Interviewer: The target is a Tc1-like transposase DDE domain-containing protein.

Its sequence is: MEAVLDTYALPYDACRPVICFDEKSYQMLDHVRDPLPPVPGHPARVDHEYKRCGTVNFFVAFEPLMGQRTVTVTERRGNAEFAAQLQALDVRYAAADRIVLVLDQLSTHSPAALYQHLPAEEARRLSRRFEWVHTPKHASWLNMAELEWSVLQRQCLGQRLASVDAVEAELLAWETDRNARSVRANWQFSISAARDKLKRHYRCDE

The starting minibinder is: YDVDPNDSVFINMFFGFFDQEEGKTSEESADILREYGLFDKLQELIAKYPDEVFKEYYRDNFGEDSPELNSFLDDLR

Computed backbone of the complex, before any changes:
């Protein structure tokens, strides 16, 4: 816990960006709002009583100080997919010396997962690119990727989506809009107005 | 509004907390934050910035109001 809070207290450093990372499973629904109850006297317990629904996985990578997130959809969630996410981060932050990765304590969320999938030399190189900051088991909200997931569910996945293509299209639109708004709204366009209000409040408190 | 970038990180973290703690009272939320040693940090931010910063900042970032956050701010003031 203390390590996560210390990480969030550090000033922005482009050579050492902080990335909150998480993965979530999503069950696609077959567009049936409610399953029909079994009819009395009818053998309703056939294998097809429930709708067939595929599962997709989301990887969320969020840089809080820059207000930028990237969400990736995969059909599987194993060491290979985790390694691919870290490889993408390595490329995206190639100018950085280290990447501070804030994530939960899942068994795949460690350097060991890289060694199980990548050649040993590449796994060593890649694992040295990251500083691994784990959240406590029962405080998932300390990982700001959790909030991004919650917002994504409400704004993007609130309607039922039955295909990977539909999920990817909605996700791209959501990500693009949110990244554009977050950078401009939070950091550039409200600076002077917030300072004026803060000055008045501090002076009133005197 | 101009918020210190690191203060913004902590503010967003608290937004995530209140989002996940749906239905808890302000006292229940405060007790959880004390357990994690974060209550003093939240009070520091609340003293530094007016309520309008938190409410407008949340709405600008997430497109909706947080009744839990609003209730918590009202109870702490």
């Amino acid at each position: 816990m203390e390590a996560v809070l210390d990480t969030y207290a550090l000033p922005y450093d482009a050579c050492r960006p902080v990335i909150c990372f998480d993965e979530k499973s999503y069950q696609m629904l077959d567009h049936v709002r409610d399953p029909l109850p079994p009819v009395p006297g009818h053998p309703a317990r056939v294998d097809h009583e429930y709708k067939r629904c595929g599962t997709v996985n989301f990887f969320v990578a969020f840089e809080p100080l820059m207000g930028q997130r990237t969400v990736t959809v995969t059909e599987r969630r194993g060491n290979a997919e985790f390694a691919a996410q870290l490889q993408a981060l390595d490329v995206r932050y190639a100018a950085a010396d280290r990447i501070v990765l804030v994530l939960d304590q899942l068994s795949t969320h460690s350097p060991a997962a890289l060694y199980q999938h990548l050649p040993a030399e590449e796994a060593r190189r890649l694992s040295r690119r990251f500083e691994w900051v784990h959240t406590p088991k029962h405080a998932s909200w300390l990982n700001m990727a959790e909030l991004e997931w919650s917002v994504l569910q409400r704004q993007c996945l609130g309607q039922r989506l039955a295909s990977v293509d539909a999920v990817e299209a909605e996700l791209l639109a959501w990500e693009t809009d949110r990244n554009a708004r977050s950078v401009r709204a939070n950091w550039q366009f409200s600076i002077s107005a917030a300072r004026d209000k803060l000055k008045r409040h501090y002076r009133c408190d005197e | 509004y101009d918020v210190d970038p690191n203060d913004s990180v902590f503010i967003n973290m608290f937004f995530g907390f209140f989002d996940q703690e749906e239905g808890k009272t302000s006292e229940e939320s405060a007790d959880i934050l004390r357990e994690y040693g974060l209550f003093d940090k939240l009070q520091e931010l609340i003293a530094k910035y007016p309520d309008e910063v938190f409410k407008e900042y949340y709405r600008d970032n997430f497109g909706e109001d947080s009744p839990e956050l609003n209730s918590f701010l009202d109870d702490l003031r």

All structures and changes in binding here come from a prediction model, not from laboratory measurement.

What does the binder replacement L38→I do?

Designer: L38, in helix 3, rests against the target's L5 and W141. The replacement is predicted to be very damaging, and the model cannot place the binder with confidence. Isoleucine is just as hydrophobic but branches closer to the backbone, so its shape may be the problem. The starting design remains our reference for comparison.

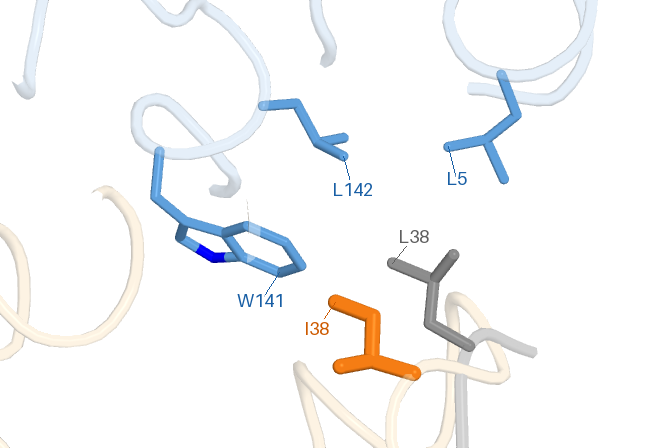
L38→I laid onto the reference pose, with the old side chain gray, the new one orange, and target residues L5, W141 and L142 blue. In every panel, a dashed line is a polar contact in that particular model; some don't hold up in repeat predictions, and the text doesn't count them.

Interviewer: What about N6→L, in helix 1?

Designer: N6 hydrogen-bonds to the target backbone at Y8, A9 and L10. By the model, this variant is far less likely to bind, and no reliable pose emerges. Leucine's side chain cannot form hydrogen bonds, which probably costs the binder an anchor.

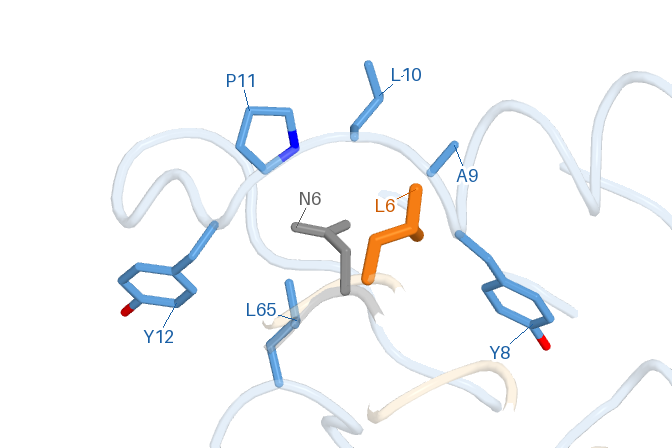
N6→L overlaid on the reference pose, near target residues Y8, A9 and L10.

Interviewer: And F10→L, one turn along?

Designer: F10 lies against the target's Y8 and A9. Leucine is predicted to be severely damaging, leaving the binder's placement uncertain. A smaller, nonaromatic side chain may cover that patch too poorly.

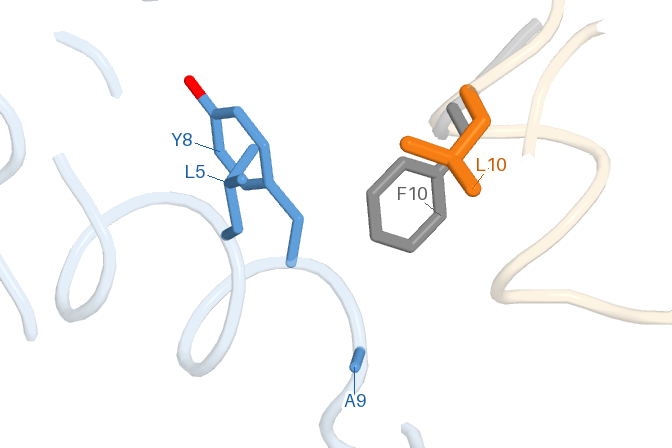
F10→L overlaid on the reference pose, with target residues L5, Y8 and A9.

Interviewer: How does Q20→Y fare?

Designer: Q20, in helix 1, hydrogen-bonds to the target's S140 and leans on W141. The variant is less likely to bind, by the model, and has no dependable pose. A rigid ring probably cannot put its polar group where glutamine's amide sits.

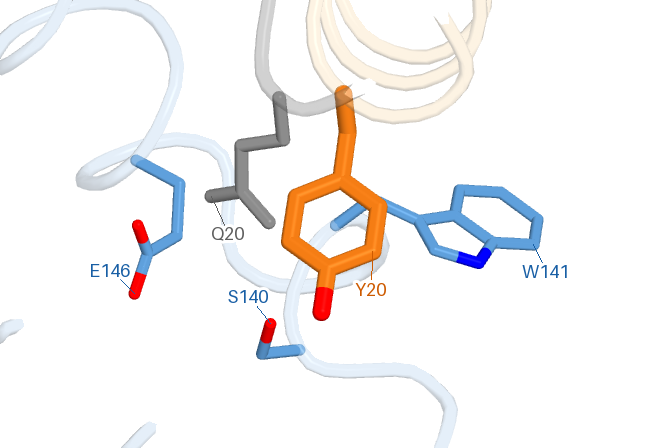
Q20→Y beside target residues S140, W141 and E146.

Interviewer: What happens with L38→S?

Designer: This removes the leucine touching the target's L5 and W141. It is predicted to be highly damaging, with no clear binding arrangement. Serine is polar and a weak helix former, and either property could matter beside these hydrophobic residues.

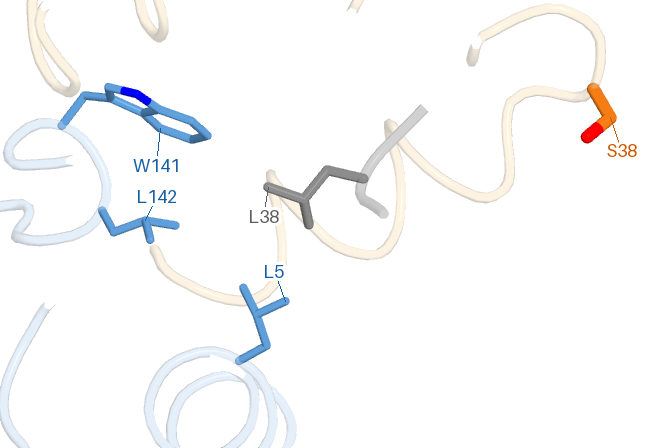
L38→S overlaid on the reference pose, with target residues L5, W141 and L142.

Interviewer: And F62→S, over in helix 4?

Designer: F62 covers the target's L147 and V151. With serine, the model finds the design much less likely to bind and cannot settle on a pose. A small hydroxyl side chain presumably leaves that hydrophobic surface uncovered.

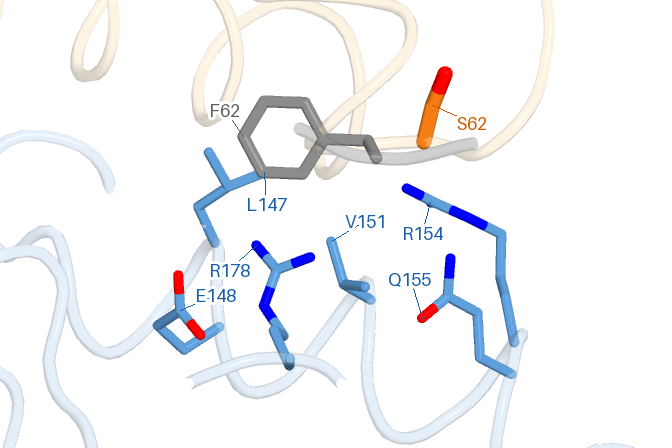
F62→S overlaid on the reference pose, near target residues L147, V151 and R154.

Interviewer: What does Q20→N do?

Designer: Glutamine reaches both S140 and W141 on the target. Shortening it is predicted to be very damaging, and the complex is too uncertain to assign contacts. Asparagine keeps the amide but loses a carbon, suggesting that reach matters as well as polarity.

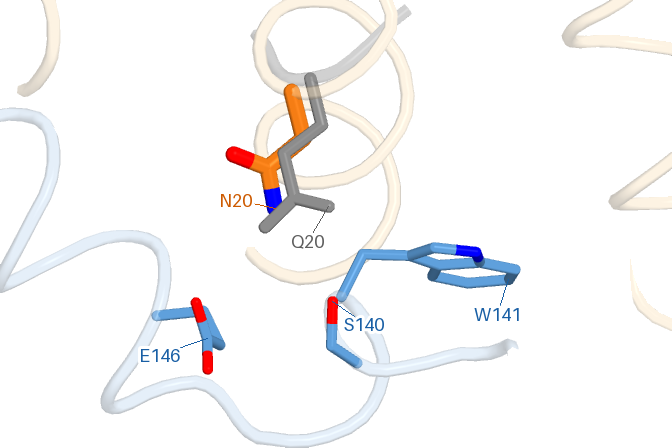
Q20→N overlaid on the reference pose, with target residues S140, W141 and E146.

Interviewer: How about F15→Y?

Designer: F15, in helix 1, only grazes the target's L147. Tyrosine is predicted to be tolerated, with no real gain, so the reference stays. It grazes L147 too, although the pose shifts and the binder's P50 leaves the target's L198. This peripheral position probably has room for a hydroxyl.

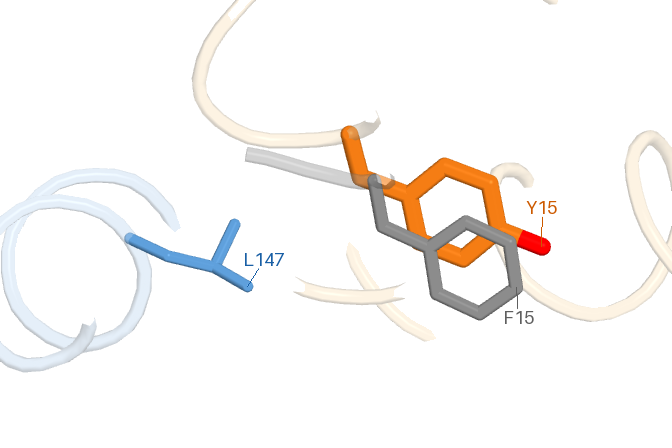
F15→Y beside target residue L147.

Interviewer: What comes of L38→A?

Designer: The leucine against the target's L5 and W141 is cut back to a methyl group. The variant is far less likely to bind, by the model, and lacks a trustworthy pose. The starting design may depend on leucine's particular fit there.

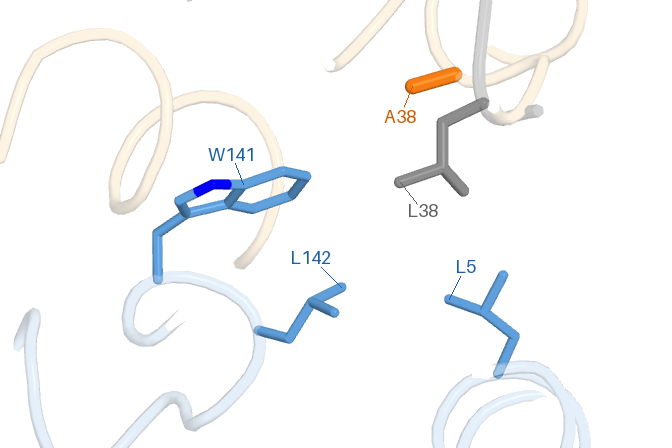
L38→A overlaid on the reference pose, with target residues L5, W141 and L142.

Interviewer: And D19→Y?

Designer: D19, in helix 1, hydrogen-bonds to the target's S150 and forms a salt bridge with R154. Tyrosine is predicted to be severely damaging, and the binder is no longer placed reliably. Losing the negative charge opposite arginine is a likely cause, perhaps along with the added bulk.

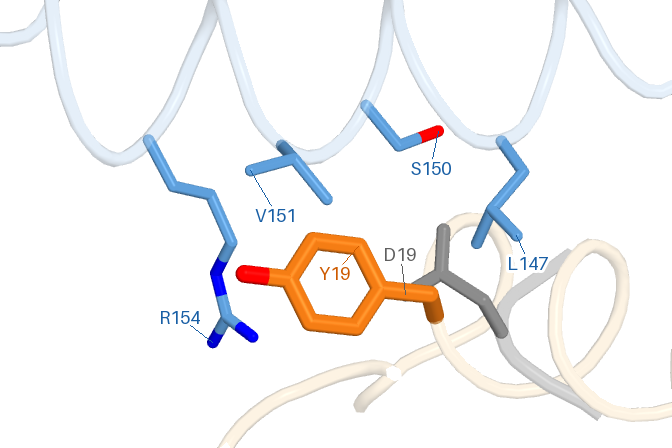
D19→Y among target residues L147, S150, V151 and R154.

Interviewer: What about D4→P?

Designer: D4 sits in the loop before helix 1 and makes no consistent contact with the target. Proline is predicted to be strongly advantageous, and this variant becomes the reference. P4 has no lasting contact either. The pose shifts, separating the binder's P5, V9 and P50 from the target's W187, M144 and L198, respectively. The contacts do not explain the gain, though proline may help by stiffening the loop.

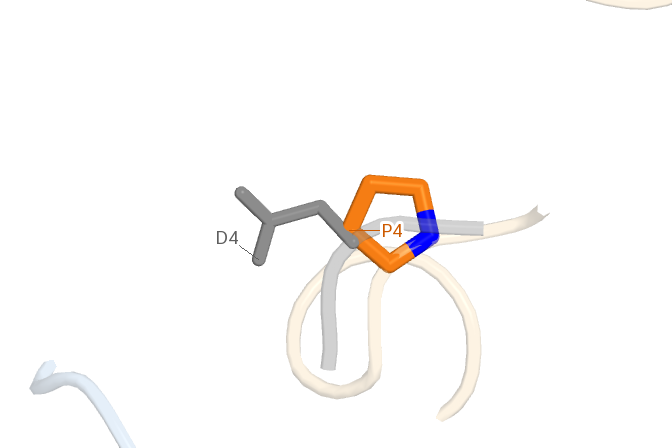
D4→P, with no target residue close enough to be drawn.

Interviewer: With P4 in place, what does L38→A do?

Designer: L38 still rests on the target's L5 and W141. This time the variant is more likely to bind, by the model, making D4→P/L38→A the reference. A38 only brushes those residues, but the binder's L33 now meets W141 and its V9 regains the target's M144. The binder's Y36 trades the target's L142 for P136.

In the shifted pose, a smaller side chain may let helix 2 settle around W141. The same replacement has opposite predicted effects with and without P4.

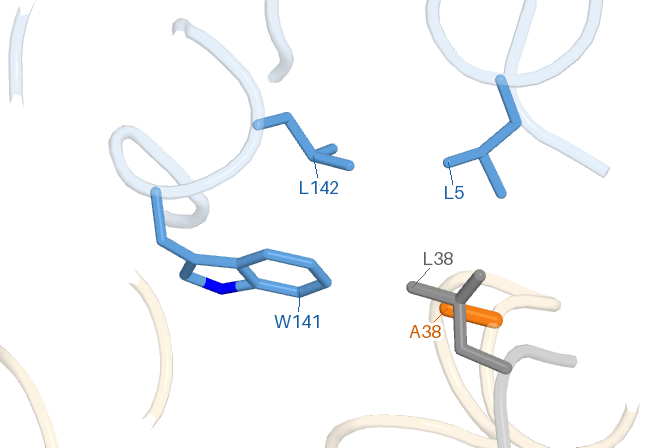
L38→A in the P4 background, with target residues L5, W141 and L142.

Interviewer: How does D2→N compare?

Designer: In this reference, the loop residue D2 just skims the target's Q188. Asparagine is predicted to be tolerated but brings no benefit, so it is not kept. N2 has no steady partner, and the binder's P5 loses contact with the target's F189. The charge seems to matter little in this pose.

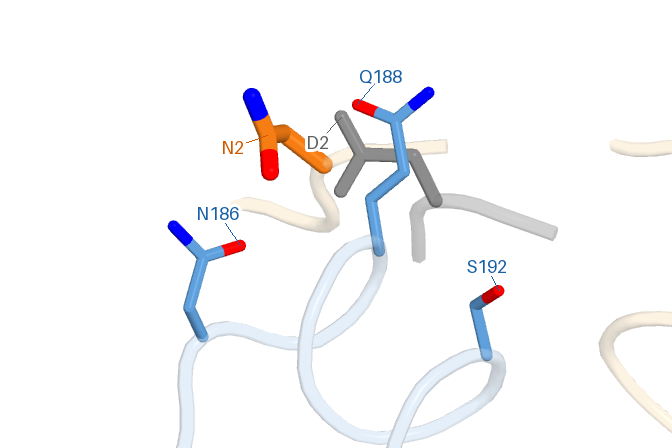
D2→N near target residues N186, Q188 and S192.

Interviewer: And M13→F?

Designer: M13, in helix 1, nestles among the target's L5, Y8, W141, L142 and M144. By the model, the variant is much less likely to bind, with no convincing pose. Flexible methionine can probably follow the contours of a pocket that a rigid ring cannot fit.

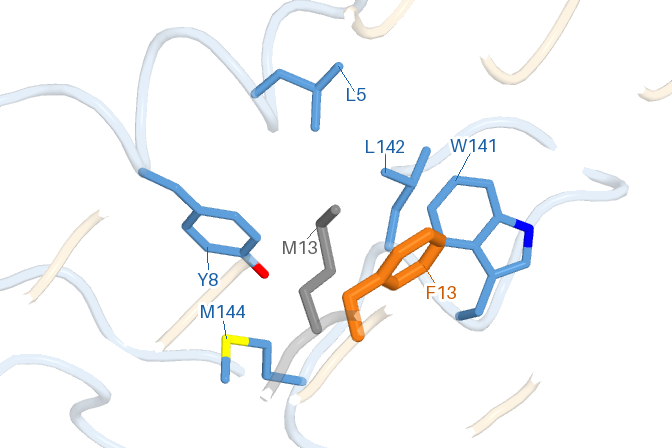
M13→F overlaid on the reference pose, with target residues L5, Y8, W141, L142 and M144.

Interviewer: What is the effect of F17→L?

Designer: F17, also in helix 1, lies against the target's W141. Leucine is predicted to be highly damaging. It still touches W141, but the pose moves: the binder's Q20 loses a hydrogen bond to the W141 backbone, and its F62 leaves the target's V151. The aromatic pairing may hold the orientation that those other contacts need.

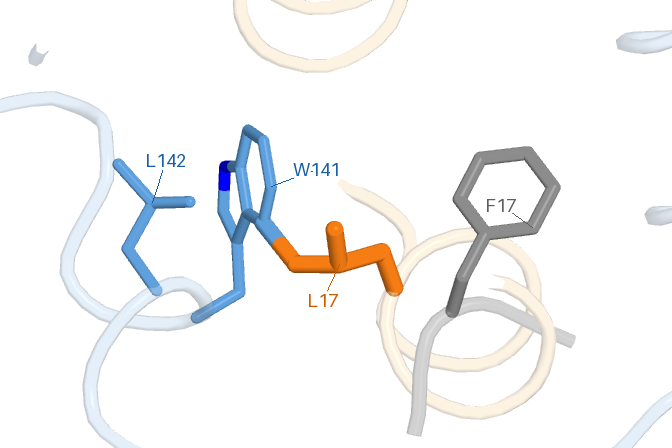
F17→L with the old binder laid onto the new pose, beside target residues W141 and L142.

Interviewer: What about F15→I?

Designer: F15 still makes only glancing contact with the target's L147. Isoleucine is predicted to be advantageous and joins P4 and A38 in the reference. Its contact with L147 is just as light, so the contacts do not explain the improvement. Since tyrosine makes little difference in the starting design, a compact aliphatic group may suit this edge better than a ring.

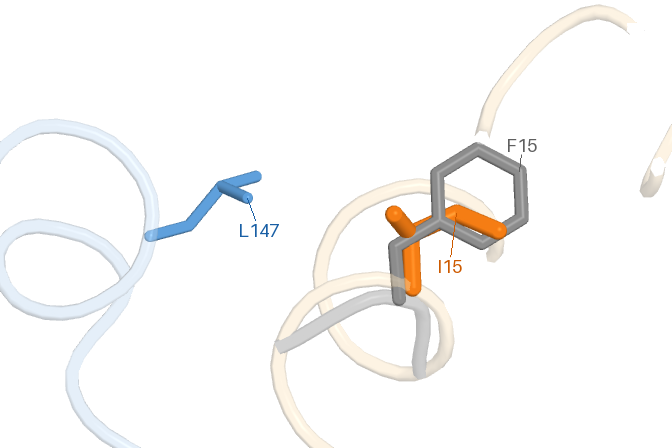
F15→I beside target residue L147.

Interviewer: And I32→L, in helix 2?

Designer: I32 lightly touches the target's W141. The variant is about as likely to bind, by the model, so the reference is unchanged. L32 stays at the fringe of W141, and the binder's E21 gains a contact with that tryptophan. Either isomer probably serves at so marginal a position.

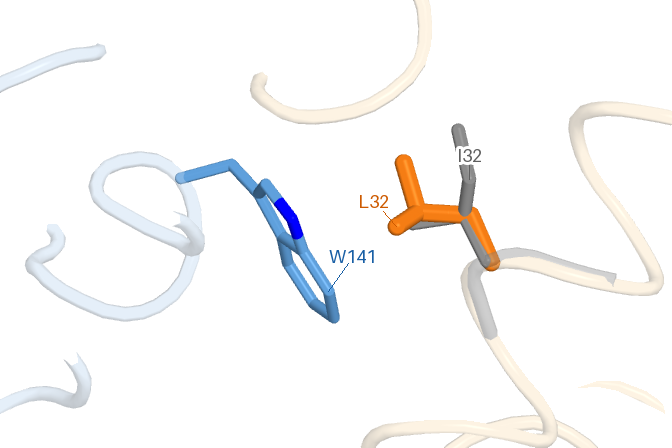
I32→L beside target residue W141.

Interviewer: Which design comes out best overall?

Designer: It is D4→P/F15→I/L38→A, which has a confidently predicted interface and is far more likely to bind than the start, by the model.

Its sequence is: YDVPPNDSVFINMFIGFFDQEEGKTSEESADILREYGAFDKLQELIAKYPDEVFKEYYRDNFGEDSPELNSFLDDLR

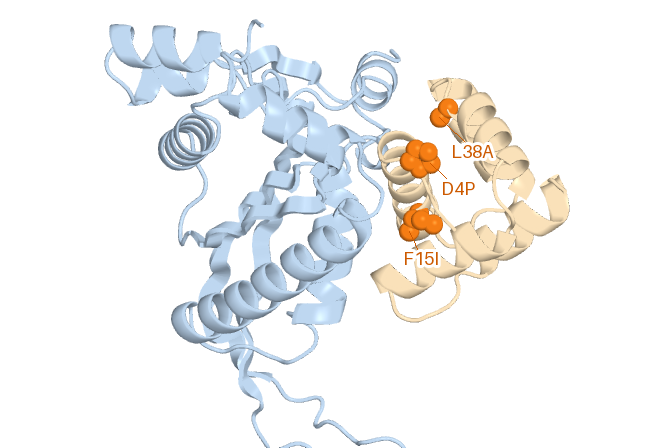
The whole final complex, with the target pale blue, the binder pale orange, and the side chains of D4→P/F15→I/L38→A as orange spheres.

Interviewer: What does this target want from a binder?

Designer: The predictions favor a closely fitted hydrophobic face on helix 1. That means V9 against the target's Y8, P64, L65 and M144, aromatic F10 over its L5, Y8 and A9, flexible M13 in the adjoining pocket, and aromatic F17 on its W141. The binder's L33, Y36 and A38 also surround that tryptophan, while its large, hydrophobic F62 covers the target's L147 and V151.

They also favor polar anchors of matching length and charge: N6's amide for the target backbone, D19's carboxylate for the target's S150 and R154, and Q20's long amide for its S140. Away from the center, they prefer proline at binder position 4 and isoleucine at 15, with alanine at 38 favored only once that proline is present.

The changes to avoid, by the model, are replacing the polar anchors, shrinking the binder's phenylalanines at 10, 17 and 62, and putting a rigid ring in place of its M13.